Minibinder design against a halobacterial DUF1643 domain-containing protein

The starting design is a 65-residue minibinder that rests two helices on a loop-rich face of its target, a DUF1643 domain-containing protein from Halobacteria.

Target: MDVTDSPGADPPKPTYTDTGATFGGDGTYRYRLSRAWAPGPTAAFVLLNPSTADADTDDRTVTRCVKYAAGMGFGRLTLVNLYALRSSDPAALESHPAPVGPENDAHVAAACEAADRVIVGWGNAGGERGREVAAQLDAEVYAIGTTRAGHPRHPSRTAYDATVGRFSYDG

Starting design: MRPGVEPTETERDDLAIYIRGLPHHAAALEEAGRAGDDELFDDKAELLAWVIKNFRNFLERVERR

Predicted starting complex, target first:
Amino acid sequence: MDVTDSPGADPPKPTYTDTGATFGGDGTYRYRLSRAWAPGPTAAFVLLNPSTADADTDDRTVTRCVKYAAGMGFGRLTLVNLYALRSSDPAALESHPAPVGPENDAHVAAACEAADRVIVGWGNAGGERGREVAAQLDAEVYAIGTTRAGHPRHPSRTAYDATVGRFSYDG
Amino acid sequence: MRPGVEPTETERDDLAIYIRGLPHHAAALEEAGRAGDDELFDDKAELLAWVIKNFRNFLERVERR
């Protein structure tokens, strides 16, 4: 049975036992966001760039990642990004002089090293930066499907019952 | 898991996450019950039921393979 058709239609969002976020540049960058709802294994998501979520507020993307992680049996989530620049418009990444952020690579590496599973989902917009980060993370990253161009699909573009599979640019 | 069929690496990874995660979700429900927090208990029960459903679906896929 398709889990998206269960009573309630929408997967439950867990009640958090802990929340957090790490910012830089007086709020220009969000390097890391965390949510916990059980002591269990940790999922790290590596997406494109942050939008409006902070330590106490979820946006649509965080909500979807939490529901995916909870449904897969994780108790905790860390969210990091290819670019730490906070913007709801991905096009801002092309115009900003330093969209990655000076501390971002360290936060990505730490989150992925600490996680029980790394799930990538930056979409086509990840481009060359996405390929560089994937190479740094090495094998054993996962994605919820791939775009036609071969990039890992963003969680906002996937069904809640979609299977998370191993991901590699070079097969 | 069927006799004579080795699990894939992805199946082993998924199983490990479910096996490690399920007891913690069950413990969270028990703790909410002990605390007398009815809203939290209902939330944890709903979450546990969801994870169990996904785990059952996972096992059925492995068995059909």

All structures and outcomes here are computed predictions, not measurements.

On binder helix 1, I17 and Y18 cover the target's M72 to F74 segment, while D13, D14 and R20 form salt bridges with target R166, R117 and D116 respectively. Helix 2 follows the target loop from P11 to T15. Each variant is built on and compared with the baseline, the best design so far. Residues are the binder's unless marked as the target's.

1. D14Q+I17N+V51F. D14 pairs with target R117, I17 lies against target P41, G73 and F74, and V51 grazes target A70, G71 and G73. The result is a large predicted loss, and the baseline stands. The variant cannot be placed reliably; a polar amide at 17 may suit that nonpolar patch poorly.

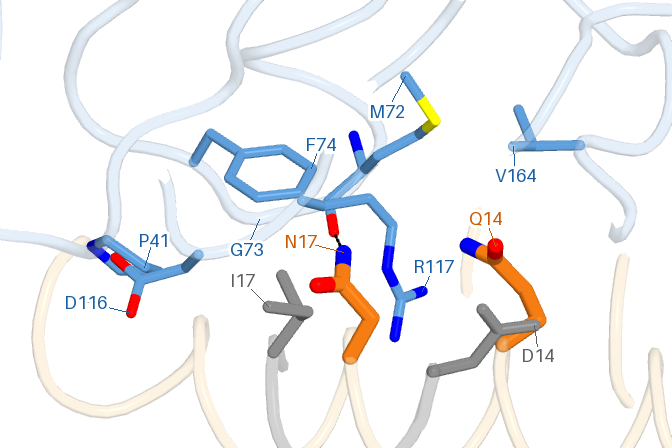
I17N and D14Q near target P41, F74 and R117, with old side chains gray, new ones orange and target residues blue. In every panel, a dashed line is a polar contact in that particular model; only those that persist from model to model count as bonds in the text.

2. H24Y+H25Y+D43N. H24 rests on target P39 and G40, H25 hydrogen-bonds to the target F74 backbone, and D43 to target T15. A predicted gain makes this the baseline. Y24 keeps the histidine's contacts. Y25 adds hydrogen bonds to target W37 and the target A70 backbone, and packs against target W37 and F74. N43, which unlike aspartate can donate hydrogen bonds, engages the target backbone at K13 and T15. Either set of new bonds could explain the gain.

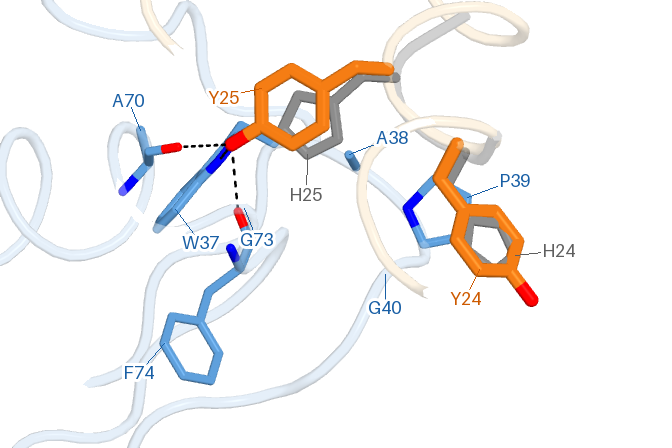
H25Y and H24Y beside target W37, P39, G40, A70 and F74.

3. D14G+Y25M+L47E. D14 pairs with target R117, Y25 bonds to target W37, A70 and F74, and L47 covers target P12 and P14. The predicted loss is large, so none is kept. G14 has no lasting contact, M25 only leans on target A70 and G73, and E47 hydrogen-bonds to target W37. Losing the tyrosine's bonds is a likely cause, and glycine may also loosen helix 1.

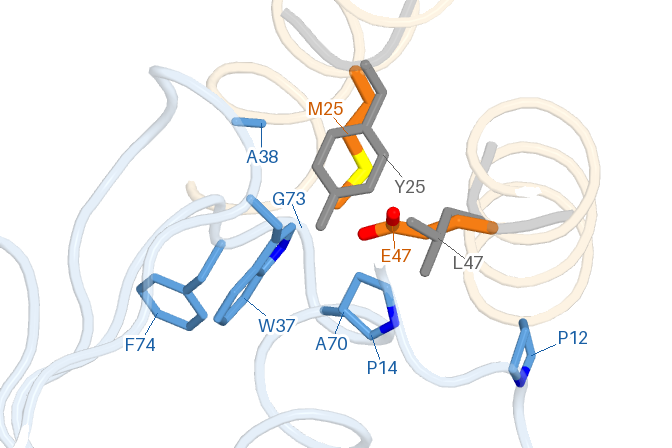
Y25M and L47E among target P12, P14, W37 and A70.

4. E9T+Y24L+Y25W. E9 forms a salt bridge with target R166, Y24 lies on target P39 and G40, and Y25 links target W37, A70 and F74. This variant is dropped after a large predicted loss. No dependable pose emerges, but tryptophan is bulkier than tyrosine and lacks its hydroxyl, so it probably cannot reproduce the bonds at 25.

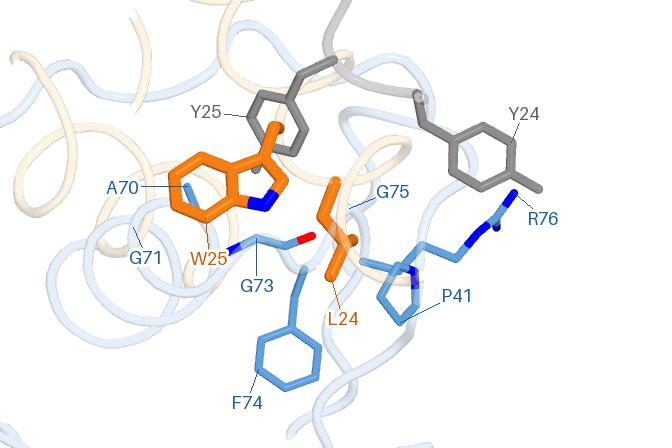
Y25W and Y24L overlaid on the baseline pose, near target P41, A70 and F74.

5. D14N+K44R. D14 pairs with target R117, and K44 hydrogen-bonds to the target backbone at T15 and W37. The pair brings a predicted gain and joins the baseline. R44 keeps the lysine's bonds, N14 trades the salt bridge for a hydrogen bond to the target V164 backbone, and D13 settles against target Y142. A neutral amide may seat helix 1 better, though R44 could also contribute.

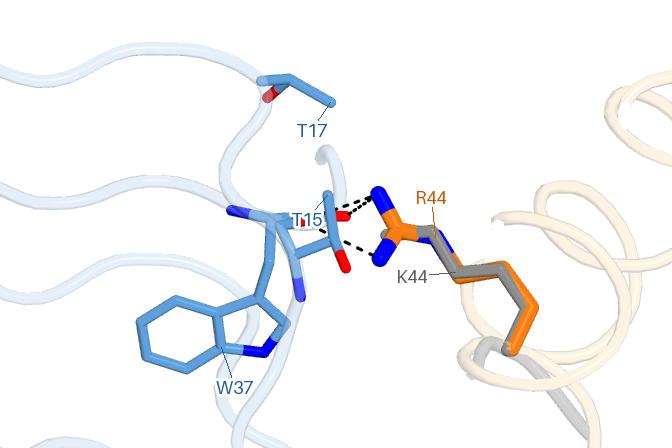
K44R beside target T15, T17 and W37.

6. R20K+Y24D. R20 touches target P41 and pairs with target D116; Y24 covers target P39 and G40. The prediction is essentially unchanged, and the baseline stays. K20 preserves both interactions, D24 retains only target P39, and Y25 stops packing against target W37. Either positive side chain seems adequate at 20, and the ring at 24 looks dispensable.

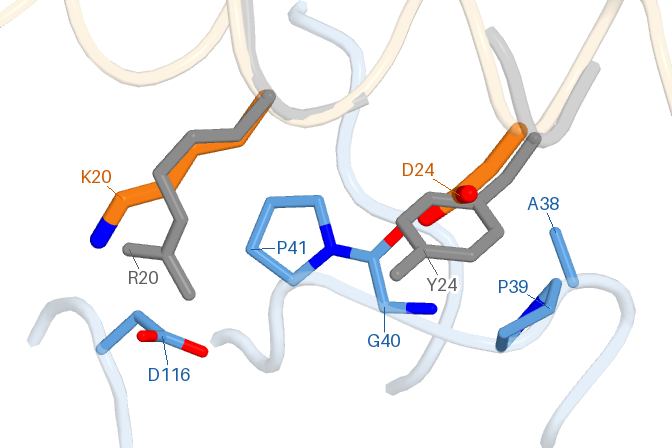
Y24D and R20K near target P39, G40, P41 and D116.

7. E46W+L47S. Both original residues touch target P12, and L47 also meets target P14. With no clear predicted gain or loss, neither replacement is kept. W46 reaches target M1 and P12, S47 only brushes target P14, and R44 loses its backbone bonds. W50 leaves target P12 but gains target K67 and A70, so new contacts may offset lost ones.

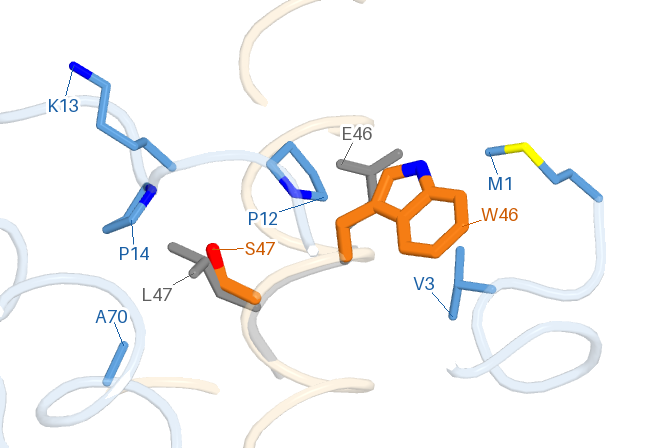
E46W and L47S near target M1, P12 and P14.

8. E9K+W50I. E9 pairs with target R166, while W50 spreads over target P11, P12, G71 and Y160. A predicted loss leaves the baseline in place. K9 pairs with target E140 instead, I50 keeps only the prolines, and D13 loses its salt bridge to target R166. The charge reversal may upset this charged cluster, although its effect is not isolated.

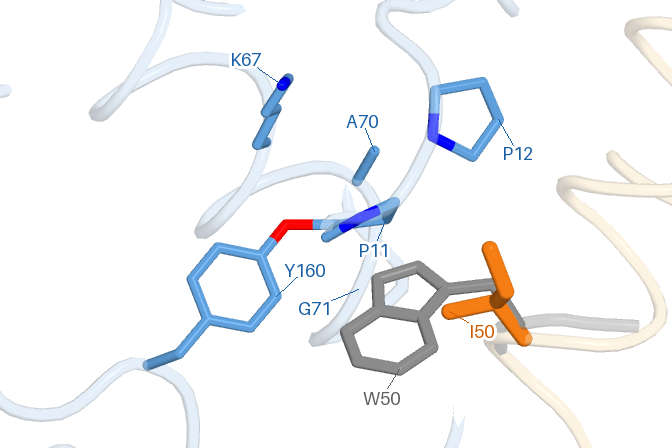
W50I among target P11, P12, G71 and Y160.

9. E46V+L47N. E46 sits against target P12, and L47 against target P12 and P14. The variant is predicted to be level with the baseline and is not adopted. V46 keeps target P12 and N47 keeps target P14, while R44 again loses its backbone bonds. These prolines appear to accept varied neighbours.

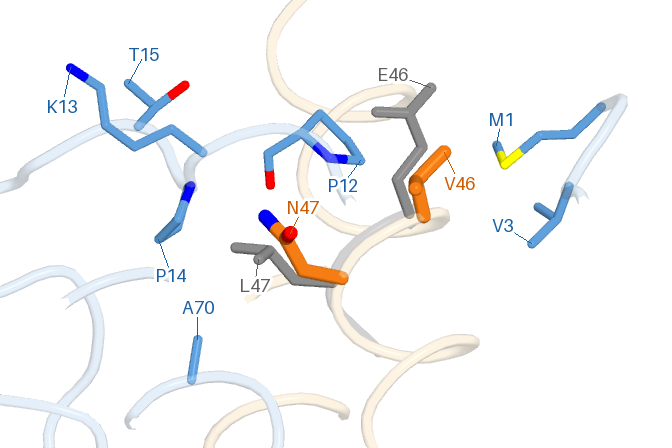
L47N and E46V along target P12, K13 and P14.

10. N14W+R44L+L47Y. N14 bonds to the target backbone at V164, R44 does so at target T15 and W37, and L47 covers target P12 and P14. A large predicted loss rules the set out. W14 contacts target M72, F74, R117, I119, Y142 and V164, Y47 adds target A70, and L44 scarcely reaches target W37. Despite its broad contact, W14 may displace helix 1, since Y25 loses its bond to target A70.

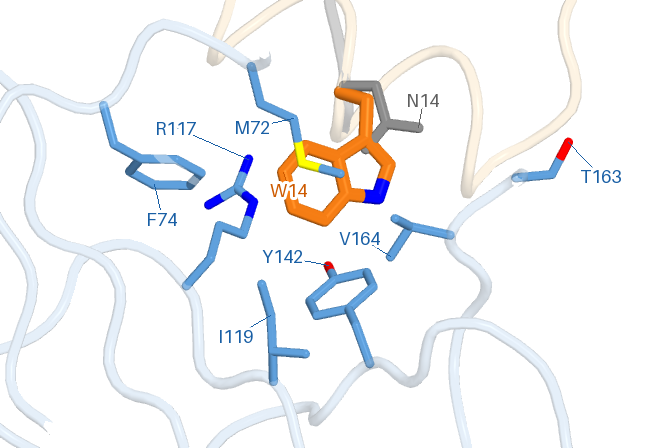
N14W among target M72, F74, R117, Y142 and V164.

11. R44Q+V51F. R44 bonds to the target backbone at T15 and W37; V51 skims target A70, G71 and G73. Predicted binding holds steady, and the baseline is retained. Q44 keeps the bond to target W37 and F51 lies on target M72 and G73, perhaps making up for N54's lost bond to target G71. V51F alone is thus unlikely to explain variant 1.

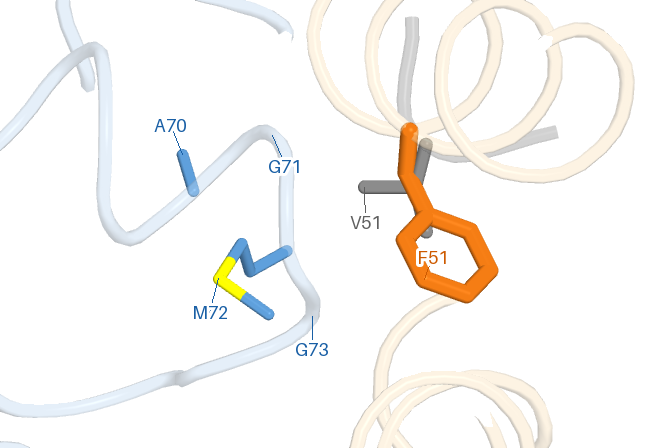
V51F beside target A70, G71, M72 and G73.

12. E9P+D13E+Y18W. E9 and D13 pair with target R166, D13 also hydrogen-bonds to target R117 and Y142, and Y18 rests on target M72. Little changes in the prediction, so nothing carries forward. P9 has no stable contact, but E13 preserves the aspartate's bonds, and W18 adds one to the target G71 backbone as N54 loses its own. An acid at 13 seems sufficient to hold target R166.

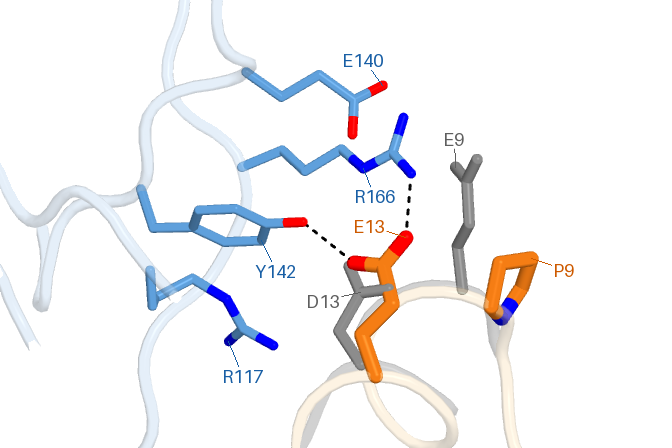
D13E and E9P near target R117, E140, Y142 and R166.

13. D13Y+R44K. D13 ties together target R117, Y142 and R166, and R44 bonds to the target backbone at T15 and W37. The outcome is a large predicted loss, and both are discarded. Y13 lies against target R117 and Y142 without hydrogen bonds or a salt bridge, and N14 loses its bond to target V164. K44 keeps the arginine's bonds and appears in earlier baselines, making the missing carboxylate the likelier cause.

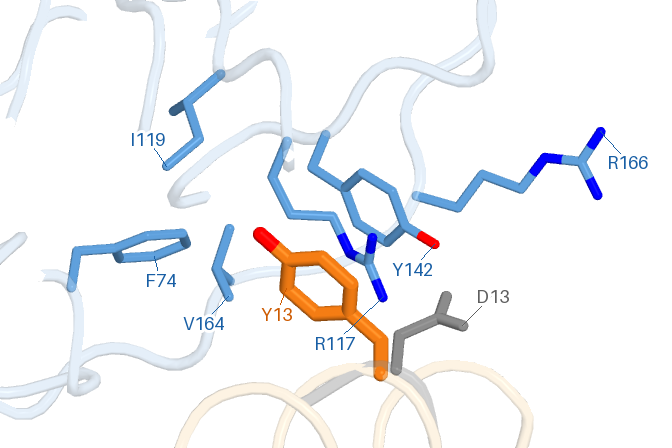
D13Y among target R117, Y142, V164 and R166.

14. Y18D+N43V+V51I. Y18 covers target M72, N43 bonds to the target backbone at K13 and T15, and V51 lightly meets target A70, G71 and G73. The baseline stays, as the variant shows a large predicted loss. Its placement is uncertain. Plausibly, D18 puts a charge against a nonpolar methionine, while valine cannot supply the amide's hydrogen bonds at 43.

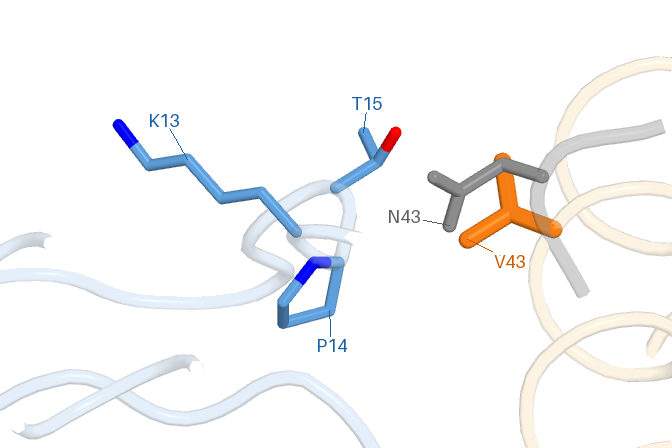
N43V beside target K13, P14 and T15.

15. Y25D+L47D. Y25 nestles among target W37, A70, G73 and F74, and L47 lies on target P12 and P14. A large predicted loss follows, and neither is kept. There is no trustworthy pose to inspect. Aspartate is probably too short to replace the tyrosine, and burying charges near these nonpolar surfaces would be costly.

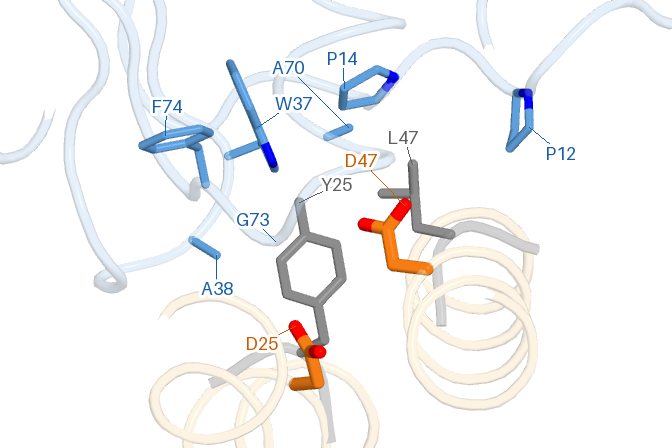
Y25D and L47D overlaid on the baseline pose, near target P12, P14, W37 and F74.

16. I19T+W50N. I19 has no persistent target contact, whereas W50 touches target P11, P12, G71 and Y160. Together the replacements give a predicted gain and enter the baseline. T19 stays off the target, and N50 touches only target P12. Elsewhere, I17 exchanges target G73 for target M72, and V51 closes on target G71. The contacts do not clearly explain the gain.

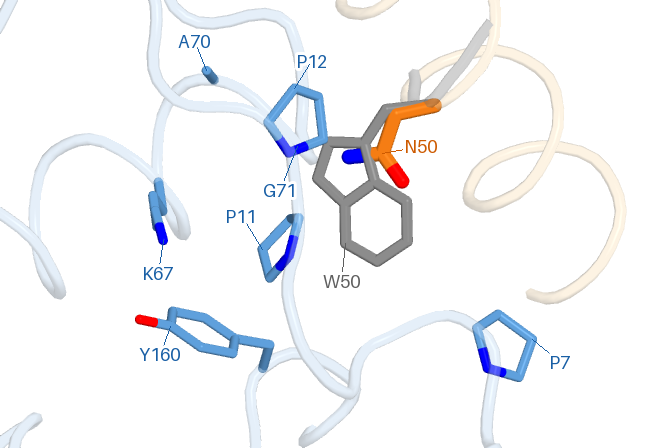
W50N among target P11, P12, G71 and Y160.

The best design is variant 16, carrying D14N+I19T+H24Y+H25Y+D43N+K44R+W50N. It shows a large predicted gain over the start, with a confidently modelled interface.

Final design: MRPGVEPTETERDNLAIYTRGLPYYAAALEEAGRAGDDELFDNRAELLANVIKNFRNFLERVERR

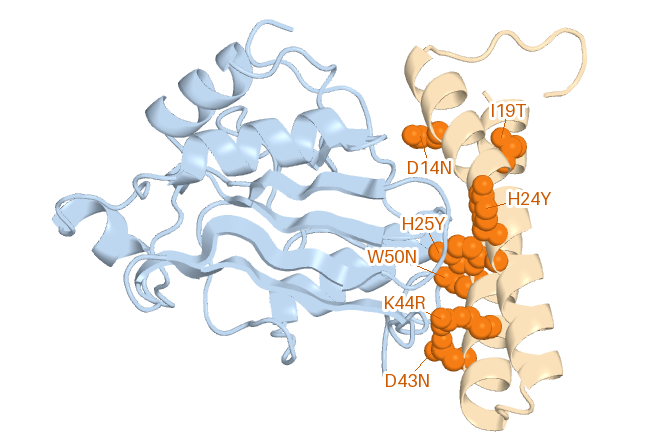
The final complex, with the target pale blue, the binder pale orange and side chains that differ from the start as orange spheres.

Because replacements come in groups, each position's preference is inferred. On helix 1, the predictions favor an acid at 13 for target Y142 and R166, a small amide at 14 for the target V164 backbone, and tyrosine at 25 to link target W37 with the target backbone at A70 and F74. Nonpolar or aromatic side chains at 17 and 18 cover the patch around target M72, and a positive residue at 20 meets target D116.

On helix 2, they favor hydrogen-bond donors at 43 and 44 for the target backbone around T15. Positions 24, 46, 47 and 51 tolerate some variety, and 50 needs no large ring. The predictions argue against replacing Y25, removing the acid at 13, or placing lysine at 9, glycine or tryptophan at 14, small polar residues at 17 or 18, valine at 43, or an acid at 47.